Scientist: The target is the DNA translocase FtsK from an uncultured Cohaesibacter species, possibly just one domain: MASAELNSPAEDRQEDMFQPKEEQATPQCPPSDKVLKIAARAAITSERKASTSFVQRRLNIGYNRAASIIEDLEQEGFISPPNHVGKRQILQSENHPT

The starting binder is a nanobody, numbered sequentially along its chain: EVQLVESGGGVVQPGGSLRLSCAASGSVSRILAMAWYRQAPGKQRELVALILANGNTRSADSVKGRFTISRVNAKDTVYLQMNSLRPEDTALYYCYMLQKYDGIRQRYWGQGTLVTVSS

Where do they meet?

Colleague: Every structure and outcome here is computed rather than measured. The site runs from a target helix bearing Glu71, Glu74, Gln75 and Glu76 into loops containing Gly77, Pro81, Asn83 and Leu91. The binder's CDR3 faces the acidic helix with Arg105 and Arg107, while its Tyr96 and CDR2's Leu50 rest on target Pro81. Leu52 and Arg58, also in CDR2, cover target Gly77. Framework residues Tyr37, Arg45, Leu47 and Trp109 lie along the target's loops.

Scientist: What happens with serine in place of Asn54, in CDR2?

Colleague: Predicted binding is reduced. Asn54 has no lasting contact with the target, yet the variant cannot be placed reliably, so the contacts don't explain the loss. The starting design remains the template, the best design so far, on which each round builds.

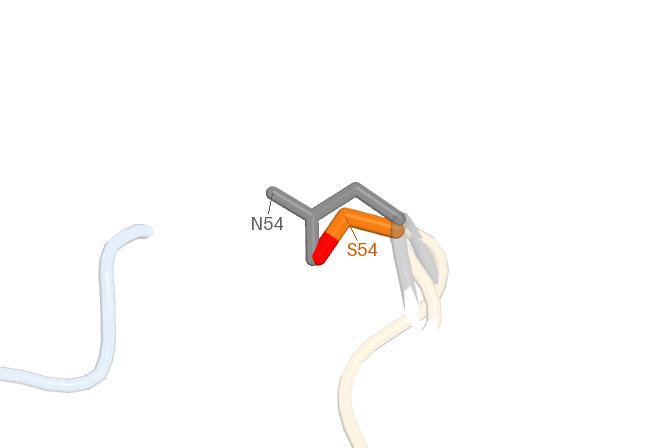
Serine in place of Asn54, with no target residue near enough to draw; close-ups show old side chains in gray, new ones in orange and target residues in blue. Throughout, dashed lines are the polar contacts of just the one model drawn; a bond that most other predictions lack is treated as absent in the text.

Scientist: And serine in place of Leu32, in CDR1?

Colleague: That is far inferior by the score. Leucine only grazes target Gln75, but with serine no dependable binding arrangement emerges. Perhaps leucine helps shape CDR1.

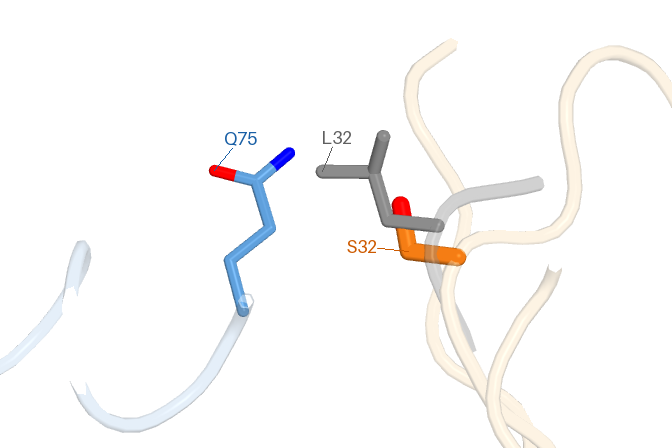
Serine in place of Leu32, beside target Gln75.

Scientist: What about tyrosine in place of Arg105, in CDR3?

Colleague: It is predicted to destabilize the complex greatly. Arginine lies against target Glu71, forms a salt bridge with it, and hydrogen-bonds to its backbone and to target Gln75. The variant's placement is uncertain, plausibly because a neutral ring suits this acidic helix poorly.

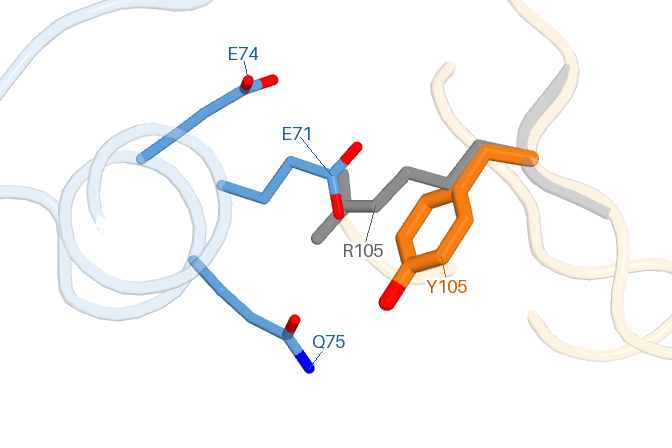
Tyrosine in place of Arg105, overlaid on the earlier pose, with target Glu71, Glu74 and Gln75.

Scientist: How does serine in place of Arg58, in CDR2, fare?

Colleague: It is inferior by the score. Arginine hydrogen-bonds to the target backbone at Glu76 and Gly77 and rests against Gly77, Leu91 and Ser93. Serine keeps only the Leu91 contact, presumably lacking the reach. Binder Arg105 also switches its salt bridge from target Glu71 to Glu74.

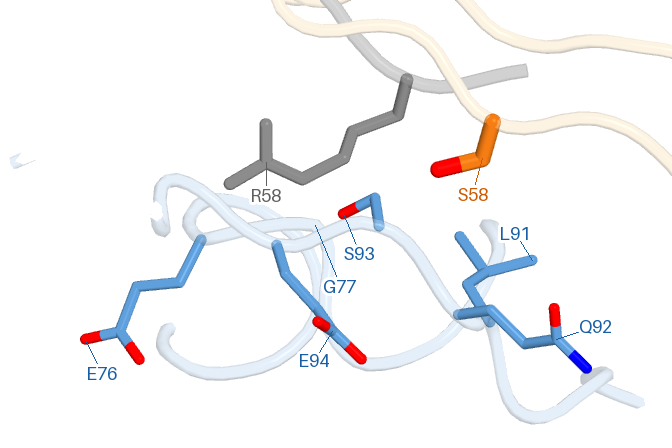
Serine in place of Arg58, with target residues including Glu76, Gly77 and Leu91.

Scientist: Back in CDR1, what does lysine in place of Leu32 do?

Colleague: Predicted binding is sharply reduced, and the binder has no clear placement. Leucine's faint touch on target Gln75 hardly explains that. Since serine also fares badly, hydrophobic character may matter here.

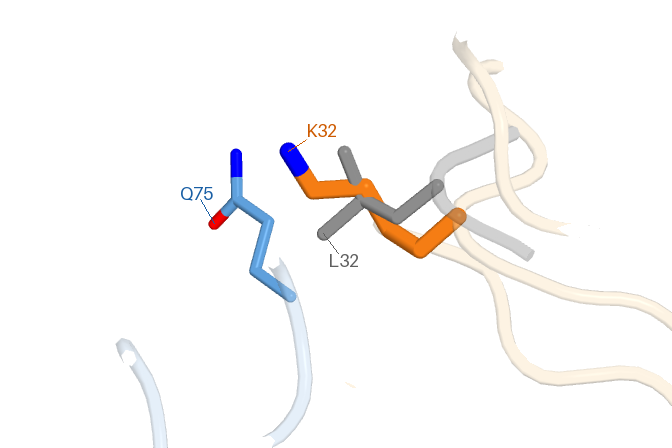
Lysine in place of Leu32, beside target Gln75.

Scientist: Suppose CDR2 takes histidine in place of Thr57, lysine in place of Arg58 and arginine in place of Ser59, while CDR3 takes threonine in place of Ile104?

Colleague: Together they reduce predicted binding. Lys58 keeps the contacts with target Gly77 and Leu91 but loses those with Glu76 and Ser93. Arg59's backbone gains a hydrogen bond to target Glu94, position 57 brushes target Asn95 instead of Glu94, and position 104 stays out of steady contact. No single replacement can be blamed.

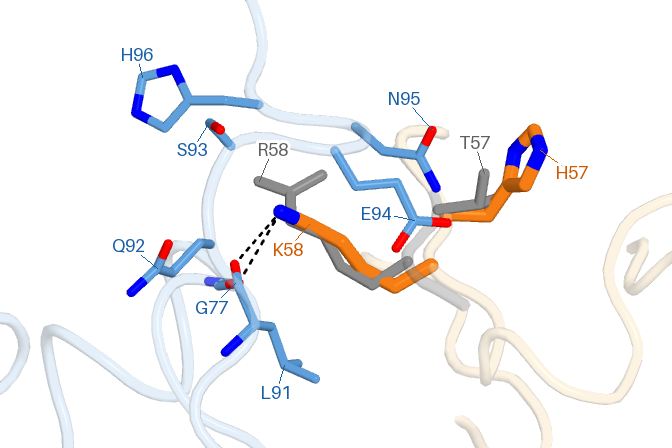
Lysine in place of Arg58 and histidine in place of Thr57, near target Gly77, Leu91, Glu94 and Asn95.

Scientist: What of arginine in place of Tyr101, in CDR3?

Colleague: Predicted binding is improved, and this becomes the template. Neither side chain touches the target steadily, so the contacts offer no explanation. Added positive charge might complement the acidic site from a distance.

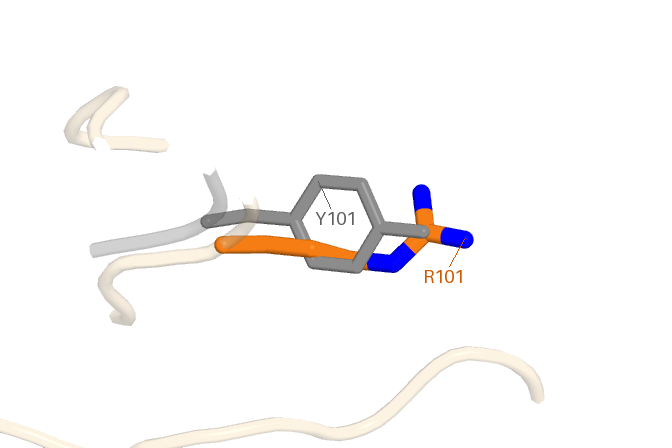
Arginine in place of Tyr101, with no target residue near enough to draw.

Scientist: How about asparagine in place of Leu52 and lysine in place of Arg58 in CDR2, with aspartate in place of Tyr96 and lysine in place of Arg105 in CDR3?

Colleague: The set is far inferior by the score, with no trustworthy pose. In the template, Leu52 skims the end of the target helix, Arg58 bonds to the backbone there, Tyr96 covers target Pro81, and Arg105 meets target Glu71 and Gln75. This round cannot separate their contributions.

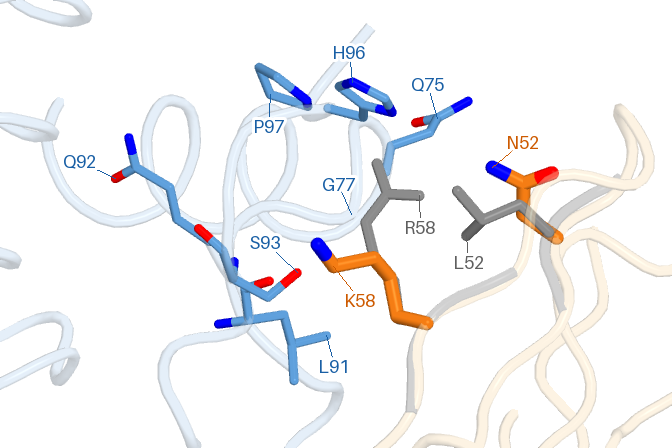
Lysine in place of Arg58 and asparagine in place of Leu52, overlaid on the earlier pose near target Gln75, Gly77 and Leu91.

Scientist: And tyrosine in place of Arg105 on this template?

Colleague: Again predicted binding is greatly reduced, and placement is uncertain. Here arginine rests on target Glu71 and hydrogen-bonds to Gln75 without a salt bridge, suggesting that its shape and hydrogen bonding matter too.

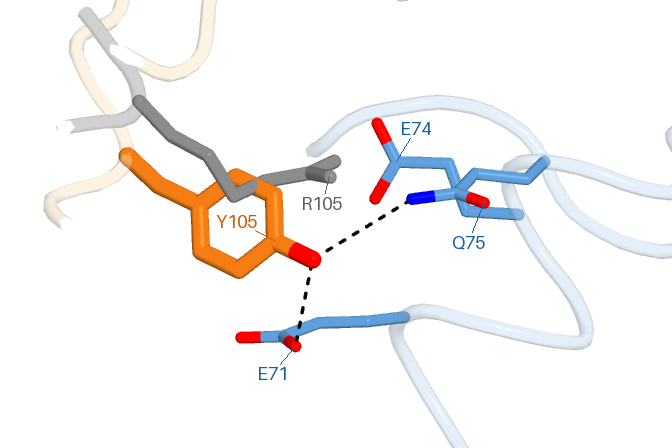
Tyrosine in place of Arg105, with target Glu71, Glu74 and Gln75.

Scientist: What follows from leucine in place of Ala33 in CDR1, glutamine in place of Ala53 and isoleucine in place of Thr57 in CDR2, and phenylalanine in place of Leu98 in CDR3?

Colleague: They are predicted to destabilize the complex strongly. Leu33 gains contact with target Pro81, which binder Leu50 loses. Position 98 grazes target Gln75 instead of Glu74, binder Tyr96 gains a hydrogen bond to that glutamate, and positions 53 and 57 remain without steady contact. These changes don't reveal the cause.

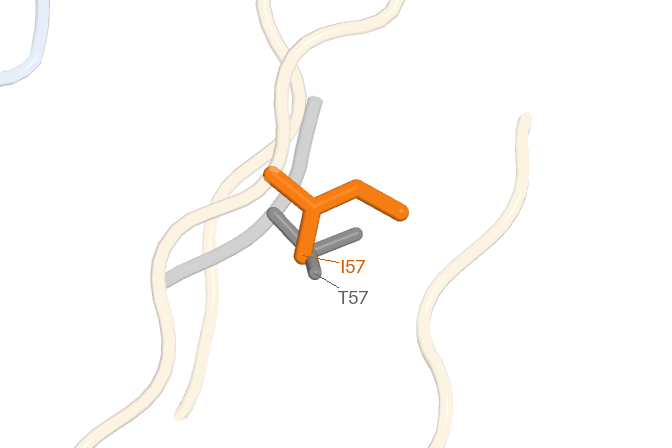
Isoleucine in place of Thr57, with no target residue near enough to draw.

Scientist: What does aspartate in place of Tyr96 do alone?

Colleague: Predicted binding is much reduced. Tyrosine lies against target Pro81, and the variant finds no reliable pose. Aromatic rings pack well against proline, whereas aspartate offers little surface and may be repelled by nearby target Glu74.

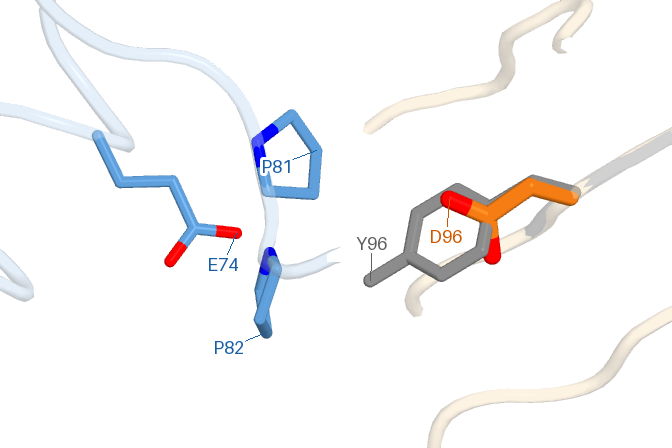
Aspartate in place of Tyr96, overlaid on the earlier pose, with target Glu74, Pro81 and Pro82.

Scientist: And phenylalanine in place of Leu98 alone?

Colleague: It is far inferior by the score. Leucine just reaches target Glu74, and with phenylalanine the binder's position is unresolved. A rigid, bulky ring may fit poorly beside this polar helix.

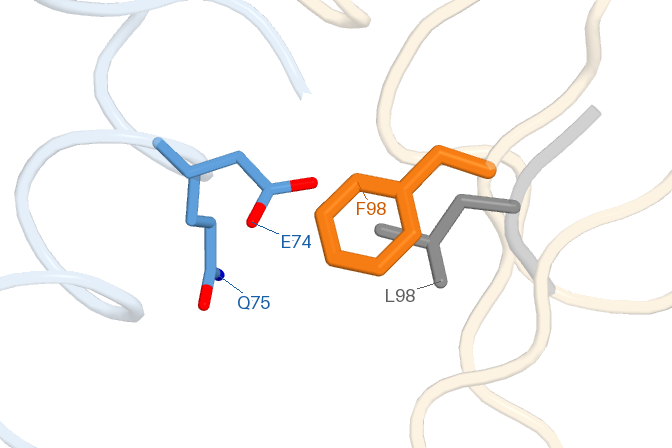
Phenylalanine in place of Leu98, with target Glu74 and Gln75.

Scientist: And leucine in place of Ala33 alone?

Colleague: Predicted binding is greatly improved, giving a new template that also keeps Arg101. Alanine has no steady contact, while leucine reaches target Pro81, probably filling a gap with nonpolar surface. Binder Leu50 moves from target Pro81 to Leu91, and binder Leu32 and Leu52 settle against target Gln75 and Gly77, respectively. The accompanying replacements apparently mask this benefit in the earlier combination.

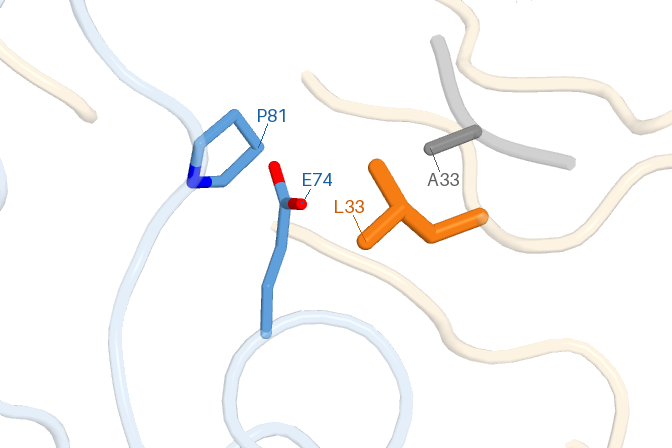
Leucine in place of Ala33, with target Glu74 and Pro81.

Scientist: What about serine in place of Leu50, isoleucine in place of Leu52, aspartate in place of Tyr96 and glutamate in place of Arg105?

Colleague: This combination is predicted to destabilize the complex severely, leaving no convincing pose. The template's leucines cover target Leu91, Glu76 and Gly77, and its Arg105 now forms salt bridges with target Glu71 and Asp72, which glutamate would likely repel. Asp96, which removes the ring against target Pro81, is already costly alone.

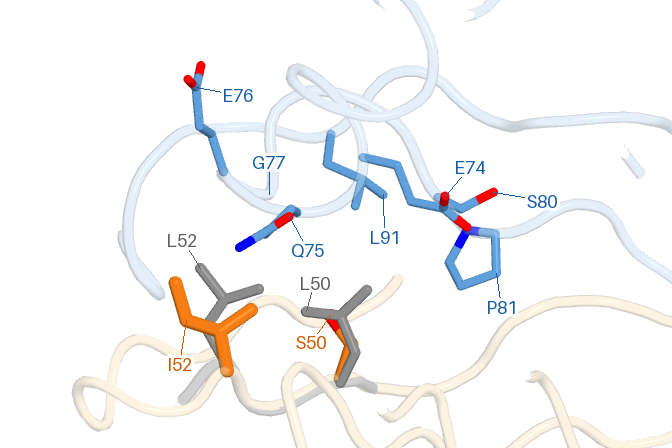
Isoleucine in place of Leu52 and serine in place of Leu50, overlaid on the earlier pose near target Glu76, Gly77 and Leu91.

Scientist: Suppose we have arginine in place of both Thr57 and Leu98, glutamate in place of Arg105 and phenylalanine in place of Arg107?

Colleague: Predicted binding is heavily reduced, with placement in doubt. In the template, Thr57 brushes target Glu94, Leu98 rests on target Glu74, and Arg107 pairs with that glutamate while touching target Pro82. Removing the salt bridges of Arg105 and Arg107 is a plausible cause, though no replacement is isolated.

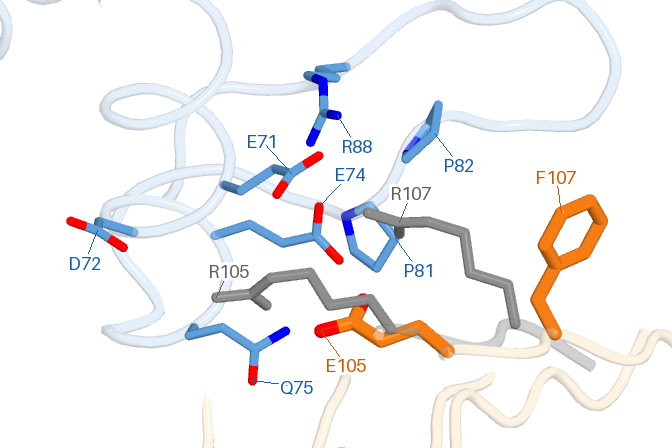
Phenylalanine in place of Arg107 and glutamate in place of Arg105, near target Glu71, Asp72, Glu74 and Pro82.

Scientist: How does glycine in place of Leu33 fare?

Colleague: By the score it is far inferior, and no dependable pose appears. Glycine has no side chain to lay against target Pro81 and may also loosen the binder's backbone.

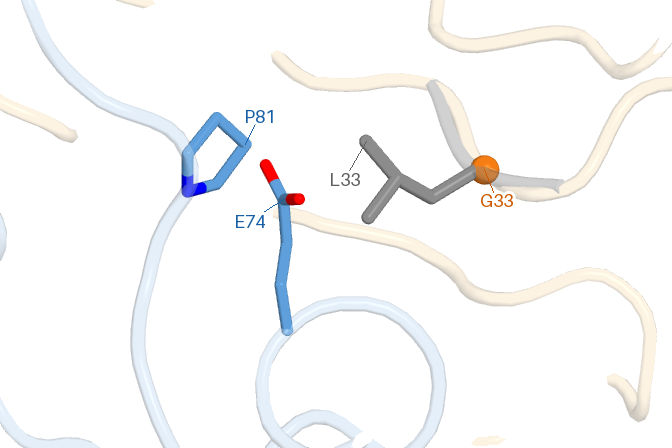
Glycine in place of Leu33, overlaid on the earlier pose, with target Glu74 and Pro81.

Scientist: And tyrosine in place of Leu33?

Colleague: Predicted binding is sharply reduced. Tyrosine meets target Gln75 and Gly77 instead of Pro81, and the binder shifts. Its Tyr37 and Arg45 lose their hydrogen bonds to target Pro81 and Asn83, although its Gln44 gains one to Asn83. The ring seems too large for the space leucine fills.

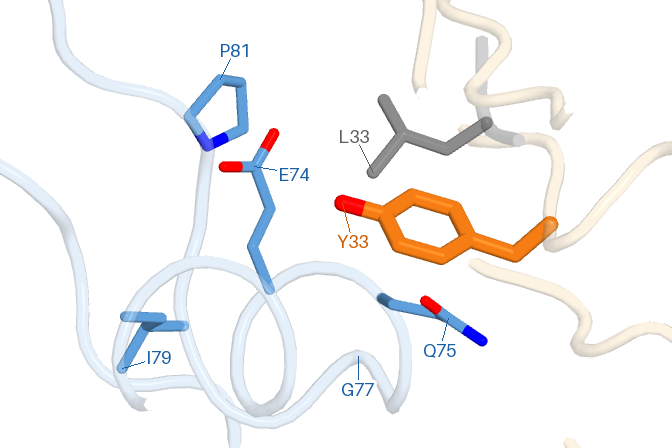
Tyrosine in place of Leu33, with target residues including Gln75, Gly77 and Pro81.

Scientist: What happens with histidine in place of Arg105?

Colleague: It is inferior by the score. Histidine preserves the packing against target Glu71 and the hydrogen bond to Gln75, but loses the salt bridges to Glu71 and Asp72, probably because it is shorter and mostly neutral. The template keeps arginine.

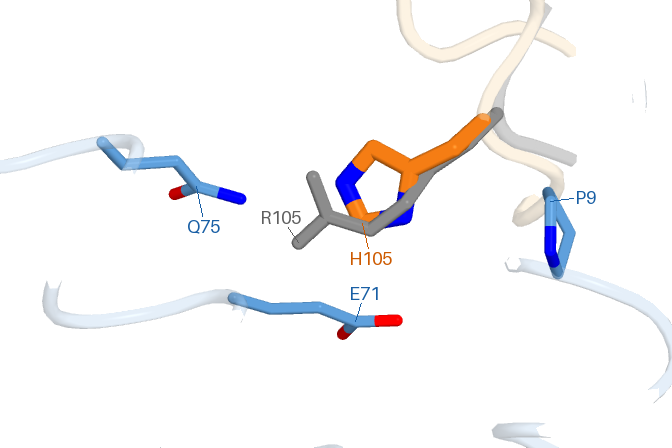
Histidine in place of Arg105, with the old binder overlaid on the new pose, beside target Pro9, Glu71 and Gln75.

Scientist: What about aspartate in place of Asn56 and isoleucine in place of Thr57 in CDR2, with lysine in place of both Leu98 and Arg101 in CDR3?

Colleague: They are predicted to stabilize the complex, and all enter the template. Where Leu98 simply rests on target Glu74, lysine forms salt bridges with Glu71 and Glu74 and a hydrogen bond to Gln75. The other new residues make no steady contact. Binder Arg107 gains a salt bridge to target Glu71, and target Gln75 hydrogen-bonds to binder Leu32's backbone while losing its bond to Arg105. Lys98 suits the acidic helix chemically, but the gain belongs to the whole set.

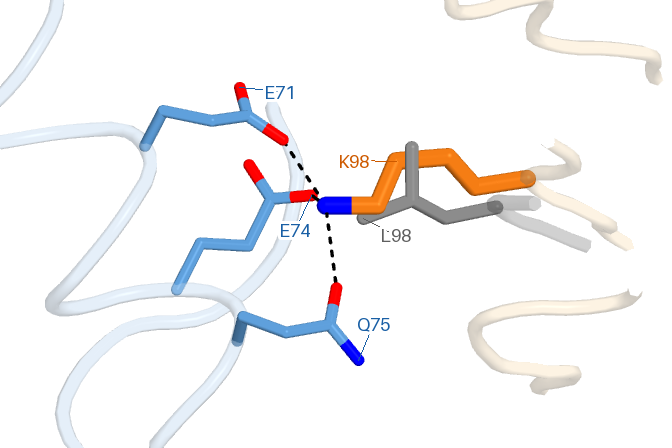
Lysine in place of Leu98, with target Glu71, Glu74 and Gln75.

Scientist: Which design is best overall?

Colleague: That one, carrying Leu33, Asp56, Ile57, Lys98 and Lys101. It is far superior to the start by the score, and its interface is predicted with confidence. Its sequence is: EVQLVESGGGVVQPGGSLRLSCAASGSVSRILLMAWYRQAPGKQRELVALILANGDIRSADSVKGRFTISRVNAKDTVYLQMNSLRPEDTALYYCYMKQKKDGIRQRYWGQGTLVTVSS

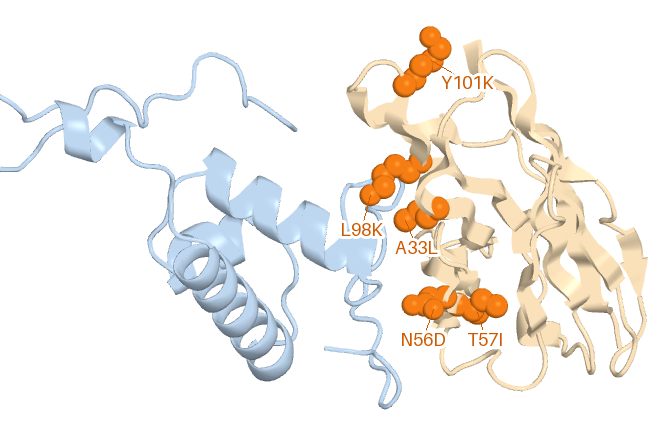
The whole final complex, with the target pale blue, the binder pale orange and side chains that differ from the start as orange spheres.

Scientist: So what does this target want from a binder?

Colleague: The predictions favor long, positive side chains facing target Glu71 and Glu74, as binder Lys98, Arg105 and Arg107 provide, with the most direct evidence for Arg105. Against target Pro81, they favor a medium-sized aliphatic residue at 33 and tyrosine at 96. They also favor Arg58 reaching the target backbone at Glu76 and Gly77, and leucine at 32. Binder Leu50 and Leu52 add packing, while Tyr37, Arg45, Leu47 and Trp109 hold the target's loops, though no round varies that framework.

They argue against glycine or tyrosine at binder position 33, serine or lysine at 32, serine at 58, aspartate at 96, phenylalanine at 98, and tyrosine or histidine at 105.